# Nanobody edits against an HpcH/HpaI aldolase

A lone phenylalanine is the only aromatic residue in the site studied here, a loop-rich surface on an HpcH/HpaI aldolase/citrate lyase domain-containing protein from Actinomycetes. All structures and binding changes were computed, and none was checked by experiment.

Target: METARSFLFVPGNRPDRFAKAESAGPDLVILDLEDAVAPAEKERALHEVVPWAAAHGRCMVRVNGLSTPWGRSELEALRGAGVPIMLPKSDRVADLLEAAELSGGAPLLALVETPRGVQAASALADSGMVARLALGNVDLAASLGVDPASRAALAAARSALVAASAAASLPGPVDGVTTALDDPDRLVDDLDHAKEMGLTGRLCIHPRQVGPTNTAMSPSPAELAWAQGVLDAEGGGGVVVLDGAMLDAPVFDRARRLVARSRASRIDNI

Starting nanobody: QVQLQESGGGLVQPGGSLRLSCAASGTTDTLFRVGWYRQAPGKERELVASINIYDATEYAESVEGRFTISRDNVKNTLYLQMNSLKPEDTAMYYCRDETRNSWGQGTQVTVSS

Here is the predicted structure of the unmutated complex.
Amino acid sequence: METARSFLFVPGNRPDRFAKAESAGPDLVILDLEDAVAPAEKERALHEVVPWAAAHGRCMVRVNGLSTPWGRSELEALRGAGVPIMLPKSDRVADLLEAAELSGGAPLLALVETPRGVQAASALADSGMVARLALGNVDLAASLGVDPASRAALAAARSALVAASAAASLPGPVDGVTTALDDPDRLVDDLDHAKEMGLTGRLCIHPRQVGPTNTAMSPSPAELAWAQGVLDAEGGGGVVVLDGAMLDAPVFDRARRLVARSRASRIDNI
Amino acid sequence: QVQLQESGGGLVQPGGSLRLSCAASGTTDTLFRVGWYRQAPGKERELVASINIYDATEYAESVEGRFTISRDNVKNTLYLQMNSLKPEDTAMYYCRDETRNSWGQGTQVTVSS
Repeated sequence: METARSFLFVPGNRPDRFAKAESAGPDLVILDLEDAVAPAEKERALHEVVPWAAAHGRCMVRVNGLSTPWGRSELEALRGAGVPIMLPKSDRVADLLEAAELSGGAPLLALVETPRGVQAASALADSGMVARLALGNVDLAASLGVDPASRAALAAARSALVAASAAASLPGPVDGVTTALDDPDRLVDDLDHAKEMGLTGRLCIHPRQVGPTNTAMSPSPAELAWAQGVLDAEGGGGVVVLDGAMLDAPVFDRARRLVARSRASRIDNI
Repeated sequence: QVQLQESGGGLVQPGGSLRLSCAASGTTDTLFRVGWYRQAPGKERELVASINIYDATEYAESVEGRFTISRDNVKNTLYLQMNSLKPEDTAMYYCRDETRNSWGQGTQVTVSS
């Protein structure tokens, strides 16, 4: 979860696609019970999702929210499945607490996709209930009356999630979707923008988005070399200086995260 | 920015069929959530059918089983196949990008003998 780069949605009512989604190589498959599944099919989708999630370790489930008829029973059914849960429309700490209790303490990814959720980002991150934040750019943009592809319109929301994550010592947040499904240059540009802003993963809605996302969200050779140099210097004792820069606890913590992300990426790619 | 153009309306007898099209231009993006709406004279505009980027569909009860929404992502075109048409289906039909709240100009469907 913390080092995951790519998160690929697959409709929970399409079990014929679950293994194919996994084989696309995302760090996590999101078995979706929410937007990808029509209301009439949500109960059947739950019955397909729970056994598969319990048997597979590289997935998570997006449940319906607590304000819907399905969310609570879905959380209860996932108790003991051993997978993380994405909670849509996260905007209240009370909802995170209830989701954690119903699921038996499953790791939560809070999907921030409402204006109220953006305003609550610090409280959500500080709650102790979430492992990571994610941006739901499409639903947020609709609520704001802006284009979901507009970087200027969503800059404040992205910055708020990044700051909230950093203040709570969480990984950088997961960025939203790229809807230009047949335009790989748009995806690359969106990934570059996400990295510039401090986001460390991306929601994917098509298997072909996974490879580029994994590449872009992996530490570069230069970043990894820097991180290894920092860690190699740690054994010197006292205050450490590398290439004219003082190394302190935050710098060592960043270097450790980069090395951990690189190791996770190499294992996943094999 | 996103522009929507409906076509395929016309006059048809009860029990007949029509296929409506909605071409999207001004973007190469697949529209995240799109739908068909209709408005009969003196009535409010109502949802007929919607489809999202995951291909999840919803239908009004009055048309379920008779109408089918679909799309072609390569052509960036939304379709509504209307079968077993009834006089109650007479209305102006509109295509809408729900995310951007953009509407087409509409196409008239008239079901009359």

Numbering is sequential along each chain and follows no antibody scheme. All edits were to the binder.

## 1. T28K + T30V + F32W + Y54W

T28K + T30V + F32W + Y54W rendered the binder more potent in prediction than the starting design, and all four were kept. In CDR1, Lys28 formed a salt bridge with target Asp183, which threonine had only grazed. Val30 preserved the backbone hydrogen bond to target Thr179. Trp32 extended phenylalanine's packing on target Val138 to Val177, Thr179 and Ile205. In CDR2, Trp54 gained target Pro11 and lost Ile205, while CDR1's Arg33 lost its salt bridge to target Asp139. Larger rings and complementary charge plausibly helped, but no edit was isolated.

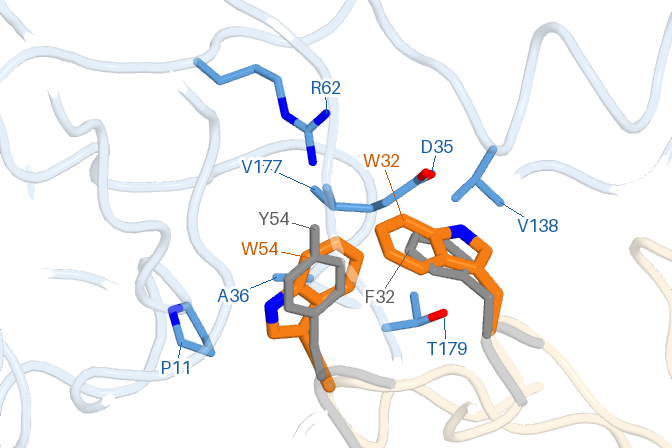
Y54W and F32W near target Pro11, Asp35, Val138 and Thr179, with old side chains gray, new ones orange and target residues blue. Each close-up shows one of several predicted models, with close polar atoms joined by dashes; only those that persist from model to model count as bonds in the text.

## 2. N52H

When N52H was introduced, the predicted verdict was impaired binding, and the edit was dropped. Asn52 in CDR2 had hydrogen-bonded to the backbone of target Asp35, whereas histidine merely packed against that residue. Losing the bond probably outweighed Trp54's renewed contact with target Ile205.

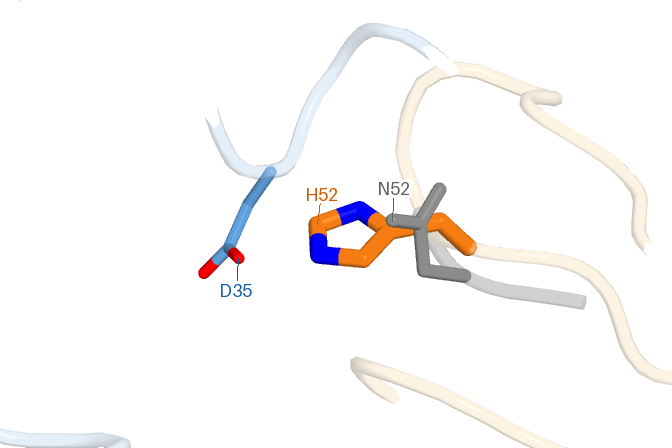
N52H beside target Asp35.

## 3. D29L + N52L + I53Y + A56I

The D29L + N52L + I53Y + A56I mutant's predicted binding fell far below that of the best design so far, and it was discarded. It could not be placed reliably on the target, so its contacts were unknown. Leucine could reproduce neither Asn52's hydrogen bond nor the salt bridge from CDR1's Asp29 to target Arg186. Extra bulk at CDR2 positions 53 and 56, previously in light contact, may also have mattered.

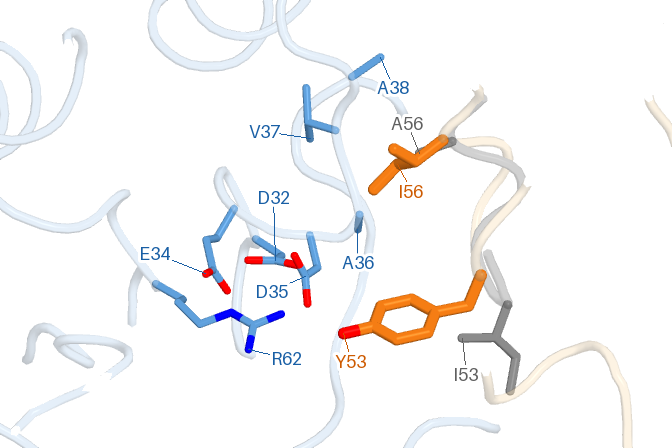
I53Y and A56I laid onto the earlier design's pose, near target Asp35, Ala36, Val37 and Ala38.

## 4. D55G + T99I

The D55G + T99I change helped predicted binding and was carried forward. In CDR3, Thr99 had packed only on target Pro148, while isoleucine also reached Val138 and Ala142, a nonpolar patch suited to a hydrocarbon side chain. Trp32 gained a hydrogen bond to target Asp35. CDR2 position 55 had no lasting contact before or after, though removing an acid near this aspartate-rich surface could have contributed.

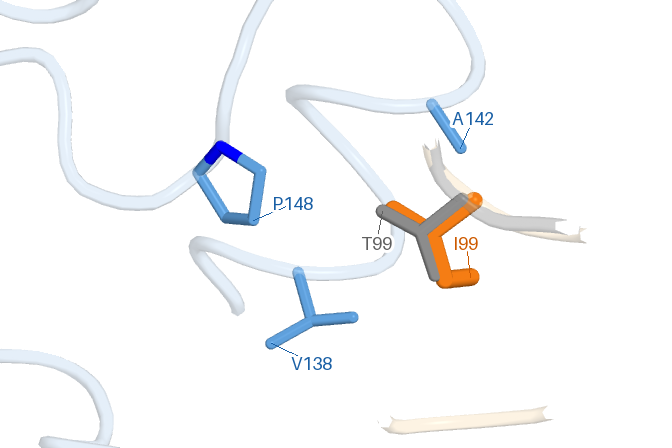
T99I beside target Val138, Ala142 and Pro148.

## 5. A56V

With A56V, computed binding came out stronger than for the best design so far, and the edit was kept. Alanine had packed on target Ala38, whereas valine covered Ala36, Val37 and Ala38. Fuller contact with this nonpolar loop likely explained the gain, even though Trp32 lost its hydrogen bond to target Asp35.

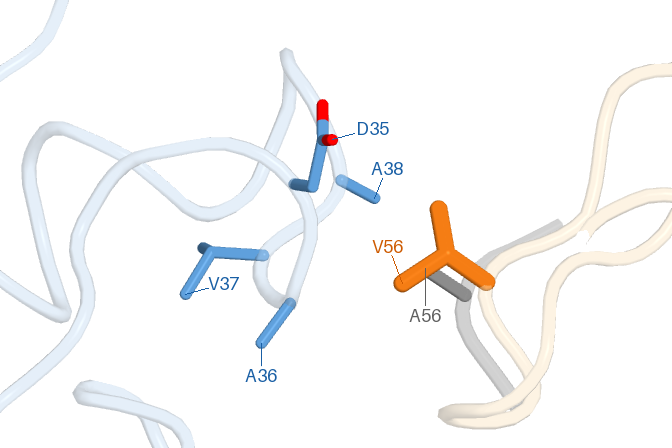
A56V against target Ala36, Val37 and Ala38.

## 6. K28R + D29T + W32Y + W54Y

After K28R + D29T + W32Y + W54Y, predicted affinity worsened sharply, and the mutant was set aside. No dependable binding geometry emerged. The edits shrank both interface tryptophans, removed the charge that paired with target Arg186 and altered the partner of target Asp183. Their separate effects could not be told apart.

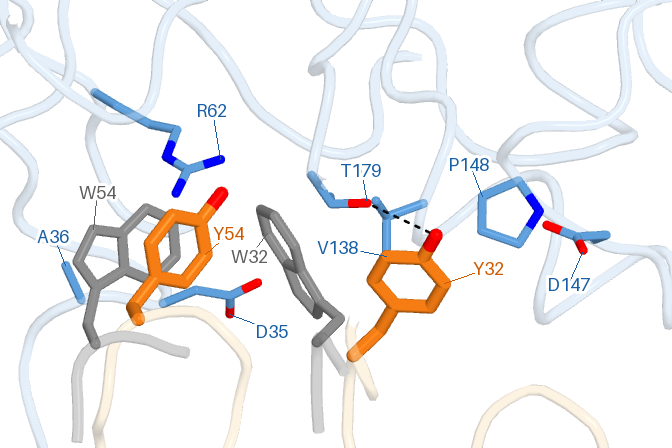
W32Y and W54Y with target Asp35, Ala36, Val138 and Thr179.

## 7. R33K + I53L + I99T + R100S

R33K + I53L + I99T + R100S left the binder far less potent in the model and was not kept. Thr99 gave up target Val138 and Ala142. Ser100 lost arginine's salt bridge to target Asp147 and its packing on Pro148. Positions 33 and 53 had little contact either way, so the CDR3 losses were the likelier cause.

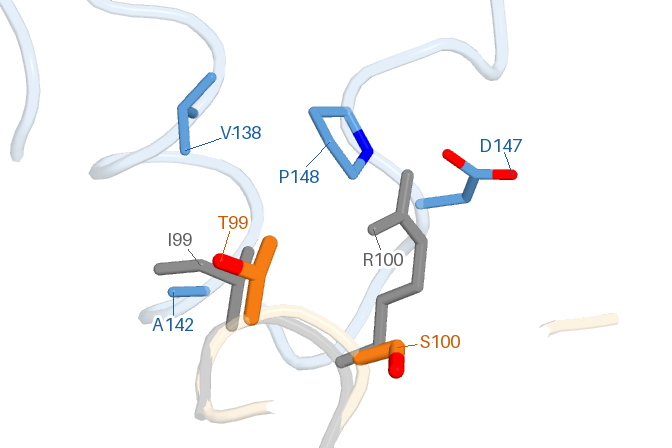
I99T and R100S near target Val138, Ala142, Asp147 and Pro148.

## 8. K28R + V30L + V56I + R100G

Once K28R + V30L + V56I + R100G was introduced, the prediction was poorer binding, and the mutant was dropped. Leu30 and Ile56 kept their predecessors' contacts, and Arg28 moved the salt bridge from target Asp183 to Asp182. Gly100 lost hold of target Asp147, which now lay close to the binder's like-charged Asp29. Asp29 also lost its hydrogen bonds to target Thr179 and Ala180. These polar losses probably drove the decline.

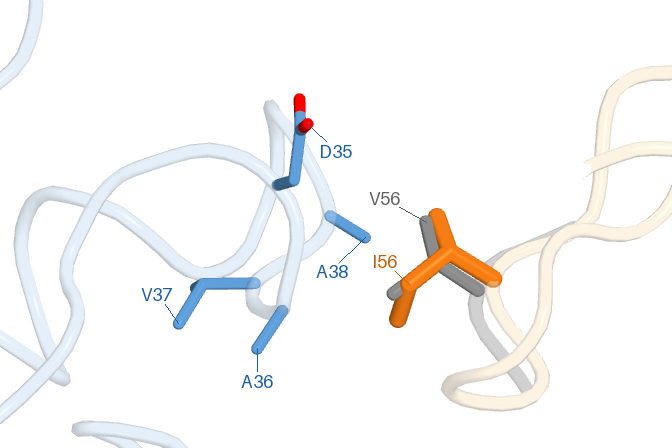
V56I against target Ala36, Val37 and Ala38.

## 9. R100E

The R100E mutant greatly underperformed the best design so far in predicted binding and was discarded. Glutamate still touched target Asp147, but a salt bridge had become a meeting of like charges, with the binder's Asp29 also close by. This single edit suggested that positive charge mattered at position 100.

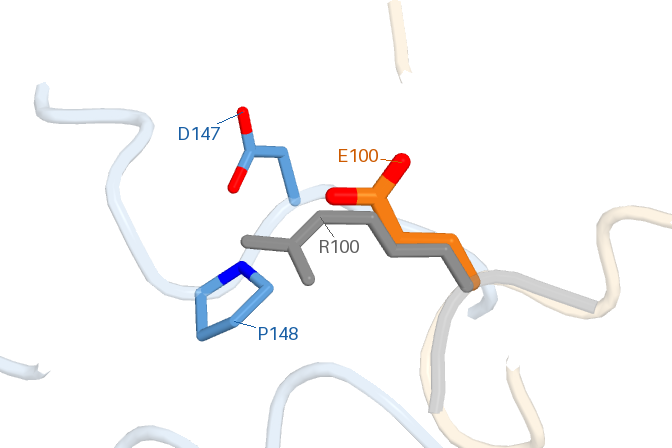
R100E beside target Asp147 and Pro148.

## 10. I99L

The I99L change hurt predicted binding, so isoleucine stayed. Leucine packed on the same target residues, Val138, Ala142 and Pro148. However, Arg100 stopped packing on target Asp147 and Pro148, and Trp32 lost target Ile205. Leucine's different branching may have unsettled these neighbors.

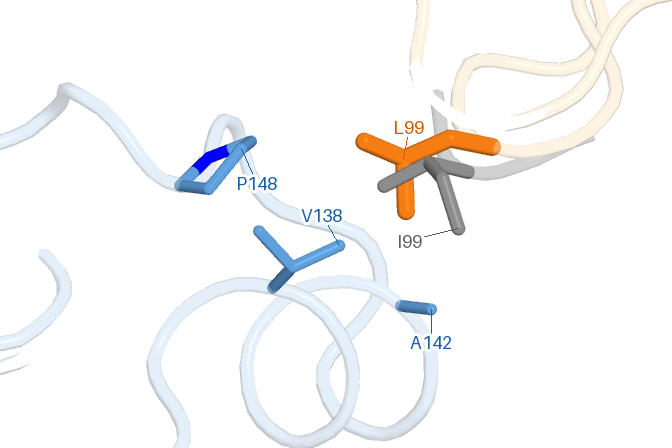
I99L beside target Val138, Ala142 and Pro148.

## 11. K28T + L31F + W32F + I99V

With K28T + L31F + W32F + I99V, modelled binding came out about equal to the best design so far, which stayed in place. Thr28 replaced the salt bridge to target Asp183 with a hydrogen bond, and position 31 still had no stable contact. Phe32 lost target Val177 and Ile205, and Val99 lost Ala142. Arg33 regained its salt bridge to target Asp139, perhaps compensating, though the contacts did not fully explain the tie.

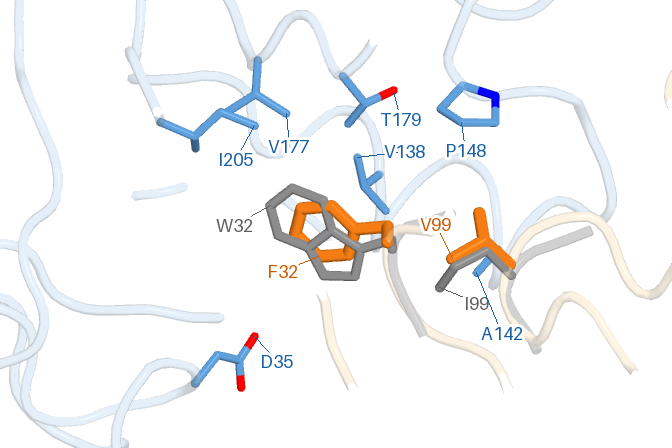
W32F and I99V near target Val138, Ala142, Pro148, Val177 and Ile205.

## 12. W54R

Following W54R, computed affinity dropped steeply, and the edit was rejected. Tryptophan had packed on target Phe9, Pro11, Asp35, Ala36 and Ile205, while the arginine mutant had no trustworthy placement. A flexible, charged side chain was probably a poor substitute for a broad ring on this mostly nonpolar surface.

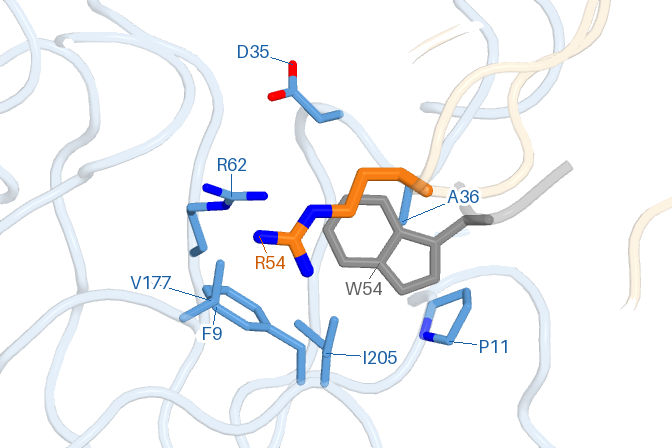
W54R with target Phe9, Pro11, Asp35, Ala36 and Ile205.

## 13. D29N + V30I + R33N + R100G

D29N + V30I + R33N + R100G made the binder much less potent in prediction and was dropped. Asn29 only brushed target Thr179 and Ala180, Ile30 kept valine's contacts, and Asn33 lost arginine's faint contact with target Asp139. The salt bridges from positions 29 and 100 to target Arg186 and Asp147 both disappeared, which may explain why the binder shifted on the target.

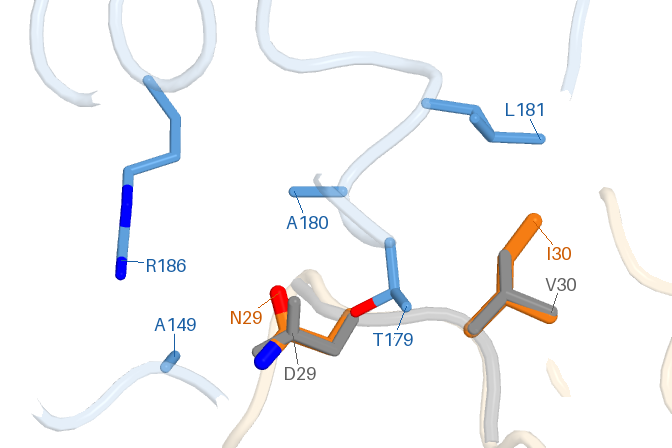
D29N and V30I near target Thr179, Ala180, Leu181 and Arg186.

## 14. D29Y

When D29Y was introduced, binding was predicted to suffer, and aspartate was retained. Tyrosine packed on target Ala149, Thr179, Ala180 and Arg186, and hydrogen-bonded to Arg186. That apparently did not replace aspartate's salt bridge and its hydrogen bonds to Thr179 and the Ala180 backbone.

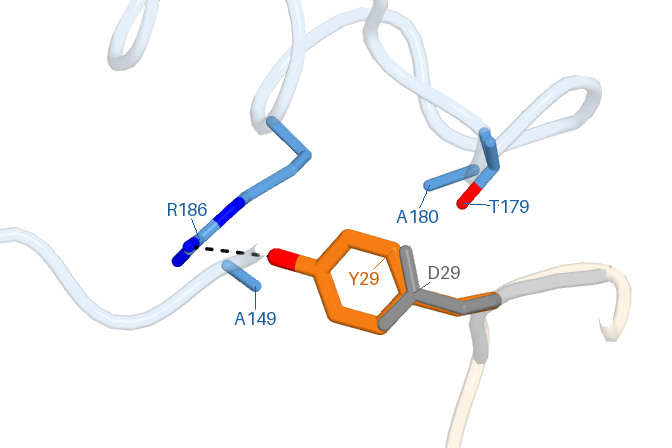
D29Y beside target Ala149, Thr179, Ala180 and Arg186.

## 15. D29T + V30I

The D29T + V30I mutant trailed the best design so far in predicted binding and was not kept. Thr29 only packed on target Thr179, without aspartate's polar bonds, and Lys28 lost its salt bridge to target Asp183. Ile30 kept valine's contacts, pointing to position 29 as the likelier cause.

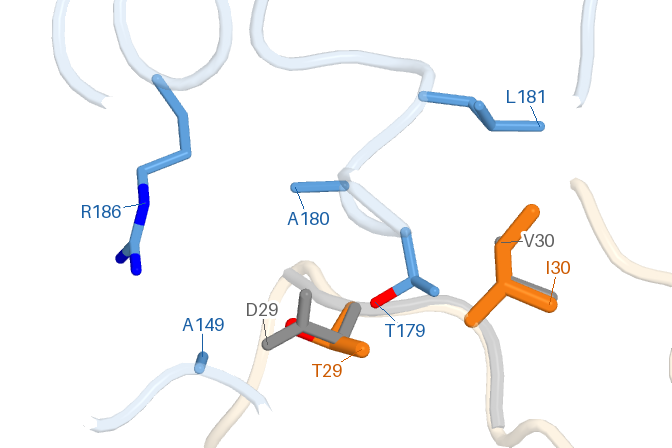
D29T and V30I near target Thr179, Ala180, Leu181 and Arg186.

## The best design

Mutant 5 was the best overall, carrying T28K + T30V + F32W + Y54W + D55G + A56V + T99I. It was predicted to bind far better than the starting nanobody, with a confidently modelled interface.

Final sequence: QVQLQESGGGLVQPGGSLRLSCAASGTKDVLWRVGWYRQAPGKERELVASINIWGVTEYAESVEGRFTISRDNVKNTLYLQMNSLKPEDTAMYYCRDEIRNSWGQGTQVTVSS

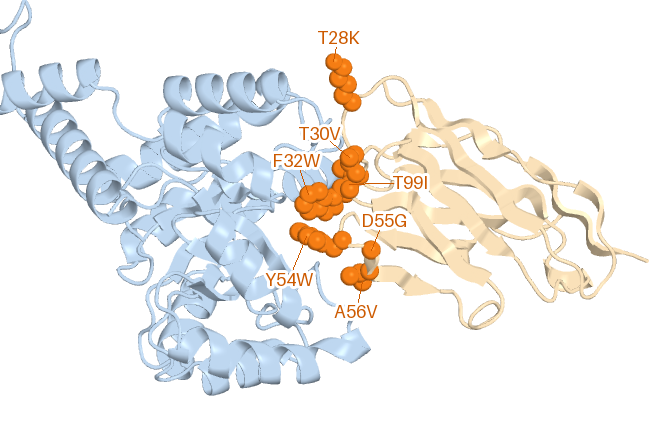
The final complex, with the target pale blue, the binder pale orange and side chains that differ from the start as orange spheres.

## What the target wants

The predictions favored binder Asp29 facing target Arg186, Arg100 facing target Asp147, and Asn52 bonding to the target's Asp35 backbone. Binder position 30 bonded to target Thr179 through its backbone, with every side chain tried.

Nonpolar packing carried the rest. The models favored tryptophan at binder position 54 against target Phe9 and Pro11, valine at 56 along target Ala36 to Ala38, and isoleucine at 99 against target Val138, Ala142 and Pro148. Binder Lys28 and Trp32 appeared less critical, since a mutant with Thr28, Phe32 and Val99 held level.

The predictions argued against removing the charge at 29, removing or reversing it at 100, and placing histidine at 52, arginine at 54 or leucine at 99.